Side-chain changes in a minibinder against a peptidyl-prolyl isomerase

The starting design is a 66-residue minibinder, an N-terminal loop followed by three helices, set against a peptidyl-prolyl cis-trans isomerase from Pseudomonadota.

Target: MTADAIASTPSLPTVQQGSFLTLHYRLAGPAGDVINTFDEKPATLSVGTGELSPALEQRLIGLAEGTRATFELAAGEAFGERNPDMQQWVARKLLSELGDPDEEYAVGDVVEFPTPDGMGQYAGVVLQVSDDGAVRFDFNHPLAGVPVTFEVQLIGVL

Starting design: QFRFRKIRNATETDILYTFYKAYLGLGDIEDEEVAYYARVRAALMPLEAGEPLLRALIRLLRELAR

Predicted complex (target, then binder):
């Protein structure tokens, strides 16, 4: 047994900038869970790399390995406020030309839109259908502007 | 090719997953285990990570409507 091994063995590691984590988590809004890993495989993530919402990352900093904790974040704290600039009308003609021309749209429907670079897709949720068949889509993050529950179980901190 | 596609029976998880796929450049992921890890990673990402591409999409939609 080396002196370094003795000095480091008695304490559990804590989360800090640069930590690599294995954890279970539950992320929920007022309508219920969006993600819940507790009945599934745990997640892995890095702290301090820009991978995490800063508010969620802040709650993780300082927690010891093995900690079970629940955090309540105020509306807008984790994922910002709803932004009206992320709501956009799309003309019926465009929906017909670039989508399925026979498709009918109703409030609550979800439509994938390819990104301009062709590499991915964004979901828009139908908010409104006008008399002329234009459709208003909401591209806001689903947890924007609502309180968020963040429950964690830290399994490993490296 | 620029094609809109309605998703049948979409959930809030599907919306969130689509949000981060654009940012990460992942496209459609057929392997269920890879897709799972992508979803649980993306759910915690900062809002700002996807915002530039989303704003570009919205600008394009606005311009095409003129």
């Amino acid at each position: 047994m080396t002196a370094d091994a003795i000095a480091s063995t008695p304490s559990l590691p804590t989360v800090q900038q640069g930590s690599f984590l294995t954890l279970h988590y539950r992320l929920a809004g007022p309508a219920g869970d969006v993600i819940n890993t507790f009945d599934e495989k745990p997640a892995t993530l890095s702290v301090g790399t820009g991978e995490l919402s800063p508010a969620l990352e802040q709650r993780l900093i300082g927690l010891a390995e093995g900690t079970r904790a629940t955090f309540e974040l105020a509306a807008g704290e984790a994922f910002g406020e709803r932004n009206p600039d992320m709501q956009q009308w799309v003309a019926r003609k465009l929906l017909s030309e670039l989508g399925d021309p026979d498709e009918e749209y109703a409030v609550g429907d979800v439509v994938e839109f390819p990104t301009p670079d062709g590499m991915g897709q964004y979901a828009g949720v139908v908010l409104q259908v006008s008399d002329d068949g234009a459709v208003r889509f909401d591209f806001n993050h689903p947890l924007a502007g609502v309180p968020v529950t963040f429950e964690v179980q830290l399994i490993g901190v490296l | 090719q620029f094609r809109f596609r309605k998703i049948r029976n979409a959930t809030e998880t599907d919306i969130l997953y689509t949000f981060y796929k654009a940012y990460l450049g992942l496209g459609d992921i057929e392997d269920e285990e890879v897709a799972y890890y992508a979803r649980v990673r993306a759910a915690l990402m900062p809002l700002e990570a996807g915002e530039p591409l989303l704003r570009a999409l919205i600008r394009l939609l606005r311009e095409l409507a003129r």

The loop makes backbone hydrogen bonds with target Leu98, Val110 and Glu112. Helix 1 lies against target Tyr122 and His141, helix 2 against Tyr25 and Lys41, and helix 3 along Met86, Phe113 and Phe139. All structures and outcomes here are computed predictions, with no experiment behind them. Each variant is built on and compared with the reference, meaning the best design so far.

1. With isoleucine in place of Phe4 and asparagine in place of Phe19, the design ranks far better and becomes the reference. Ile4 stays among target Leu95, Leu98 and Phe113. Asn19 keeps the ring's contact with target Tyr122, loses His141 and hydrogen-bonds to the Ala123 backbone. Satisfying that backbone with a small amide may explain the gain, though the two changes are not separated.

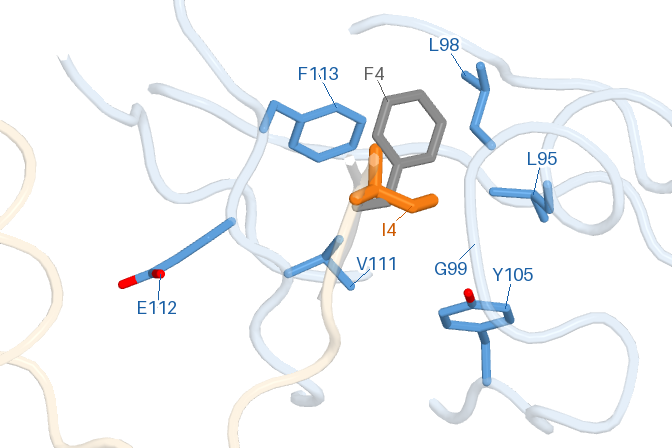
Isoleucine (orange) in place of Phe4 (gray), with target residues including Leu95, Leu98 and Phe113 in blue. The close-ups each come from a single predicted structure, whose polar contacts are dashed; the description keeps to bonds found in a majority of the models.

2. Alanine in place of Glu12 and phenylalanine in place of Tyr37 are predicted to be neutral, so the reference stays. Alanine still meets target Val34 and Pro142, and either ring only grazes target Pro42. Neither the carboxylate nor the hydroxyl appears to add much.

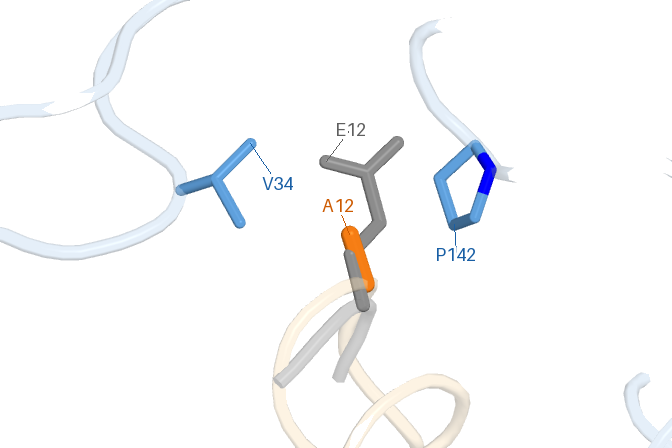
Alanine in place of Glu12, beside target Val34 and Pro142.

3. Tyrosine in place of Arg3 and threonine in place of Arg62 leave the ranking about level and are not kept. Tyr3 adds a hydrogen bond to the backbone of target Asp100, while the shorter Thr62 loses arginine's bond to target Gln88. These effects may cancel, or both may be small.

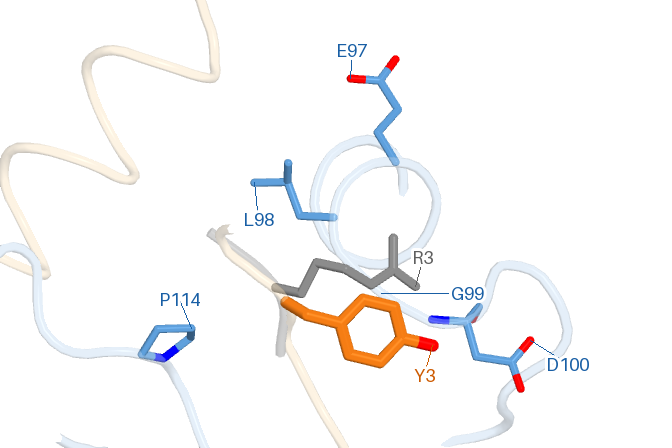
Tyrosine in place of Arg3, near target Gly99 and Asp100.

4. With phenylalanine in place of Ile4 and alanine in place of Leu47, the modelled interface improves, and both changes carry forward. The restored ring reaches target Leu94 and Pro114 while giving up Gly99 and Val111. Ala47 sits against target Phe79, whereas leucine touched Tyr122. A smaller residue may help the start of helix 3 settle, but its share of the gain is unknown.

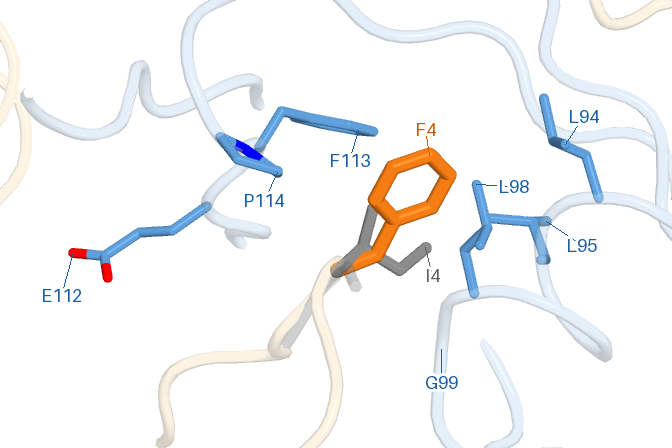
Phenylalanine in place of Ile4, among target Leu94, Leu98, Phe113 and Pro114.

5. The variant with isoleucine in place of Tyr23 and valine in place of Leu54 ranks higher and takes over as the reference. Ile23 rests against target Tyr122, which the tyrosine hardly reached. Val54 retains leucine's contacts with target Met86, Tyr122 and Phe139. Together, these smaller aliphatic side chains may fit more comfortably around the target's tyrosine ring.

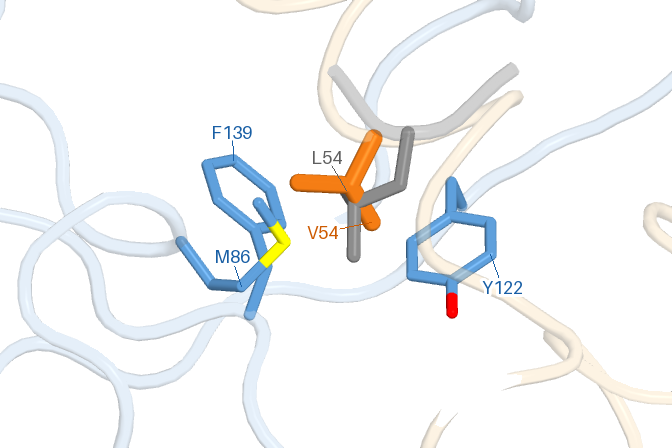
Valine in place of Leu54, with target Met86, Tyr122 and Phe139.

6. Valine in place of Phe4 and tyrosine in place of Glu12 rank about the same, leaving the reference unchanged. Valine loses target Leu94 and Leu95 but holds the backbone bond to Leu98, and Tyr12 adds target Leu143. The backbone pairing may matter more at binder position 4 than the ring's reach.

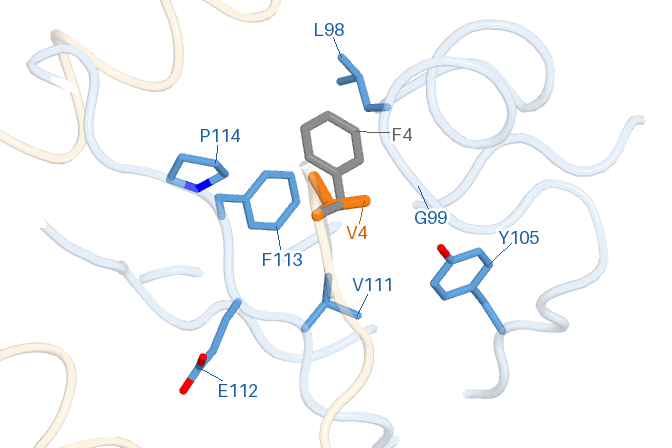
Valine in place of Phe4, near target Leu98 and Phe113.

7. Aspartate in place of Glu32 with leucine in place of Ile58 is predicted to be neutral and is not adopted. Neither acid has a lasting contact with the target. Leu58 covers target Met86, Gln88 and Phe139 as isoleucine does, suggesting that this patch accepts either branching pattern.

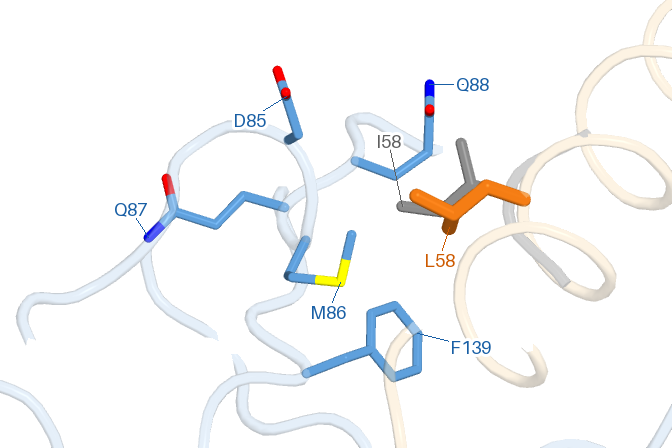
Leucine in place of Ile58, with target Met86, Gln88 and Phe139.

8. With isoleucine in place of Phe4 and leucine in place of Ile23, predicted binding is about the same, and the reference stands. Ile4 trades target Leu94 and Leu95 for Val111, while Leu23 remains on target Tyr122. Both sites keep a hydrophobic partner, which may be enough.

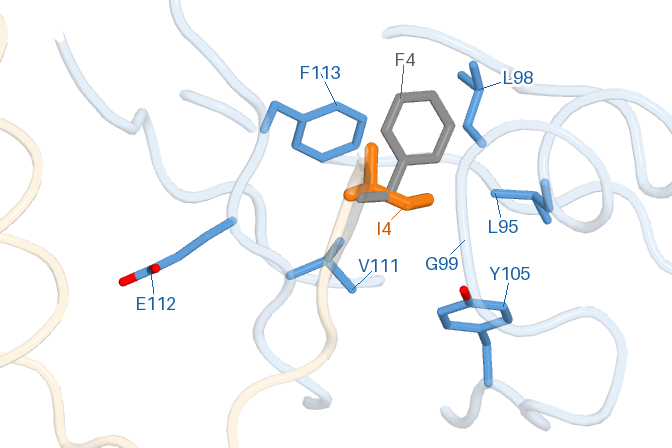
Isoleucine in place of Phe4, near target Leu98, Val111 and Phe113.

9. Isoleucine in place of Val40 and arginine in place of Leu44 have little effect on the ranking and are dropped. Ile40 adds target Tyr25 and Ile35. Arg44 keeps leucine's contacts with target Tyr25, Leu45 and Leu52, presumably through its aliphatic stem, and adds a salt bridge to Glu51 and a hydrogen bond to the Thr44 backbone. Binder Arg41 loses its own bond to that backbone, possibly offsetting the additions.

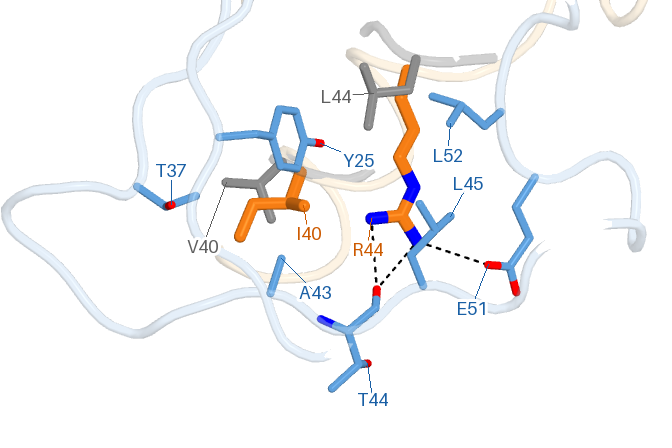
Arginine in place of Leu44 and isoleucine in place of Val40, with target Tyr25, Thr44 and Glu51.

10. Leucine in place of Met45 and isoleucine in place of Val54 rank roughly level with the reference, which is retained. Leu45 leans on target Glu51, where methionine only brushed it. Ile54 meets the same target residues as valine, so its extra carbon finds no new partner.

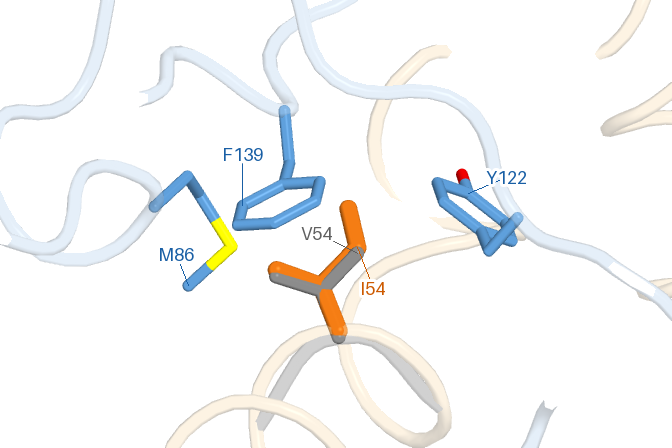
Isoleucine in place of Val54, with target Met86, Tyr122 and Phe139.

11. Pairing isoleucine in place of Phe4 with valine in place of Glu12 is predicted to be neutral, and neither is kept. Ile4 again exchanges target Leu94 and Leu95 for Val111. Val12 preserves the contacts with target Val34 and Pro142, nonpolar residues that offer glutamate no matching charge.

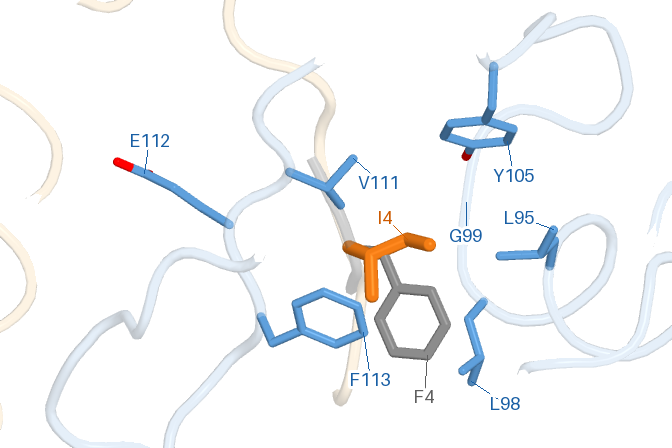
Isoleucine in place of Phe4, beside target Leu95, Val111 and Phe113.

12. With methionine in place of Ile7 and valine in place of Glu12, the ranking hardly moves and the reference holds. Met7 keeps the backbone bond to target Val110 and adds packing there, and Val12 now reaches target Leu143. Binder Thr18 loses its hydrogen bond to target Glu112, which may balance the extra packing.

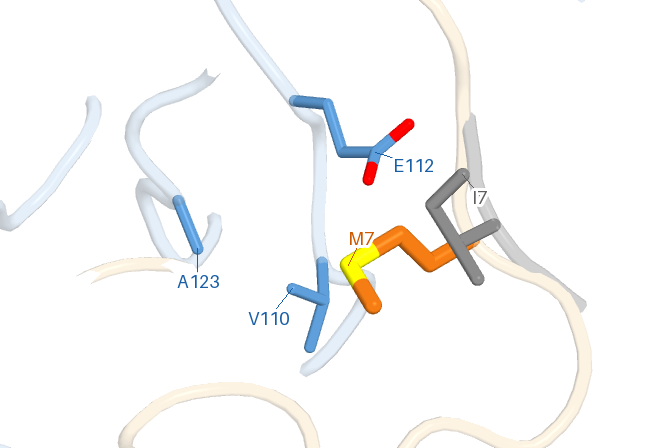
Methionine in place of Ile7, near target Val110, Glu112 and Ala123.

13. A variant with isoleucine in place of Phe4 and alanine in place of Arg62 is predicted to bind about as well and is not carried forward. Ile4 stays against target Leu98 and Phe113. Ala62 gives up both the hydrogen bond and the packing with target Gln88, so those contacts appear dispensable.

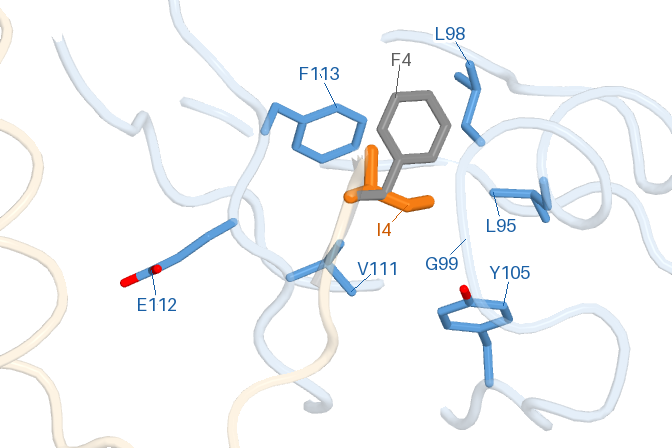
Isoleucine in place of Phe4, with target Leu98, Gly99 and Phe113.

14. With tryptophan in place of Thr13 and isoleucine in place of Ala43, the modelled interface deteriorates, and the reference stays. Trp13 still touches target Ile35 but loses threonine's hydrogen bond to the Val34 backbone. Ile43 gains target Tyr25, Leu27, Val34 and Ile35, yet its backbone no longer bonds to His141. Crowding or lost hydrogen bonds may outweigh the new packing, and either change could be responsible.

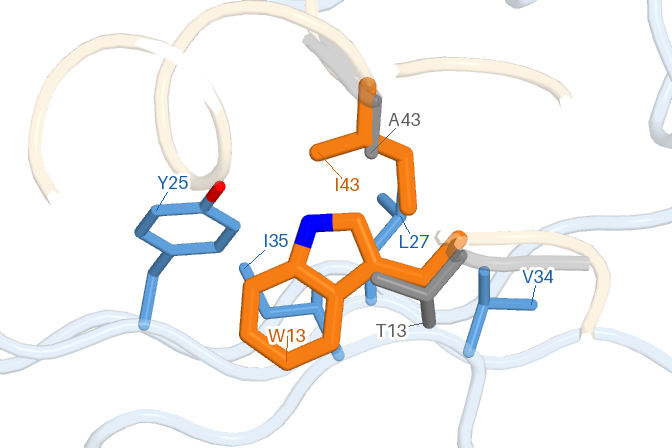
Isoleucine in place of Ala43 and tryptophan in place of Thr13, with target Tyr25, Leu27, Val34 and Ile35.

15. Isoleucine in place of Arg5 and phenylalanine in place of Leu16 rank about even and are set aside. Ile5 loses the salt bridge to target Glu112 but keeps the backbone bond. Phe16 spreads beyond target His141 and Pro142 to Val34 and Leu143, perhaps compensating for the missing charge pair.

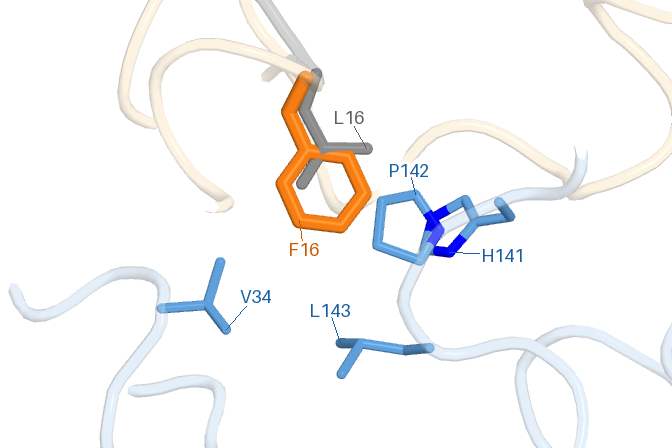
Phenylalanine in place of Leu16, among target Val34, His141, Pro142 and Leu143.

16. Valine in place of Thr13 and arginine in place of Tyr36 are predicted to be neutral, and the reference remains. Arg36 replaces ring packing with a salt bridge to target Glu40 and still bonds to the Lys41 backbone. Val13 touches target Val34 without threonine's hydrogen bond, suggesting that losing this bond does not alone explain variant 14.

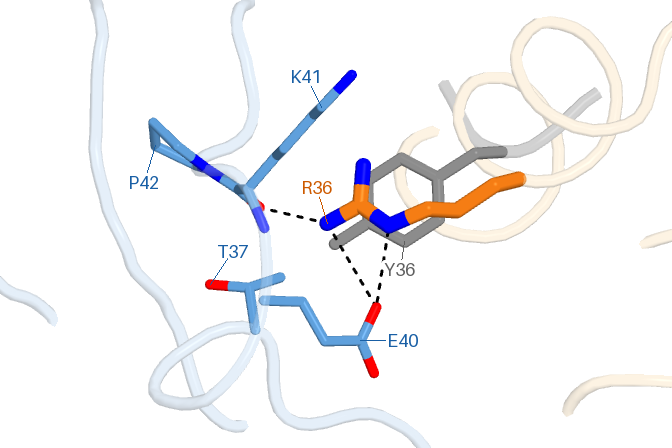
Arginine in place of Tyr36, near target Glu40 and Lys41.

The best design overall is variant 5, which ranks far better than the start and has a confidently predicted interface. It differs from the start by Asn19, Ile23, Ala47 and Val54.

Final design: QFRFRKIRNATETDILYTNYKAILGLGDIEDEEVAYYARVRAALMPAEAGEPLVRALIRLLRELAR

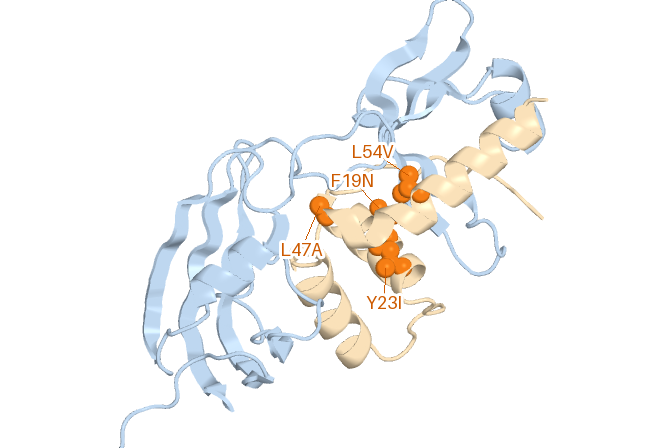
The final complex, with the target pale blue, the binder pale orange and the side chains that differ from the start as orange spheres.

The predictions favor a binder whose loop pairs with the target backbone through positions 4, 5 and 7. Position 4 suits a hydrophobic side chain against target Leu98 and Phe113, with phenylalanine, isoleucine and valine all accommodated. Helix 2 holds the surface around target Tyr25 through binder positions 40 and 44, and helix 3 lays aliphatic residues at 54, 57, 58 and 61 across target Met86, Phe113 and Phe139.

Around target Tyr122, the favored set is a small hydrogen-bonding amide at binder position 19, isoleucine or leucine at 23, alanine at 47, and valine or isoleucine at 54, although each comes from a paired change. Extra packing or salt bridges elsewhere bring no clear predicted gain, and the combination to avoid is added bulk at both 13 and 43, beside target Val34 and Ile35.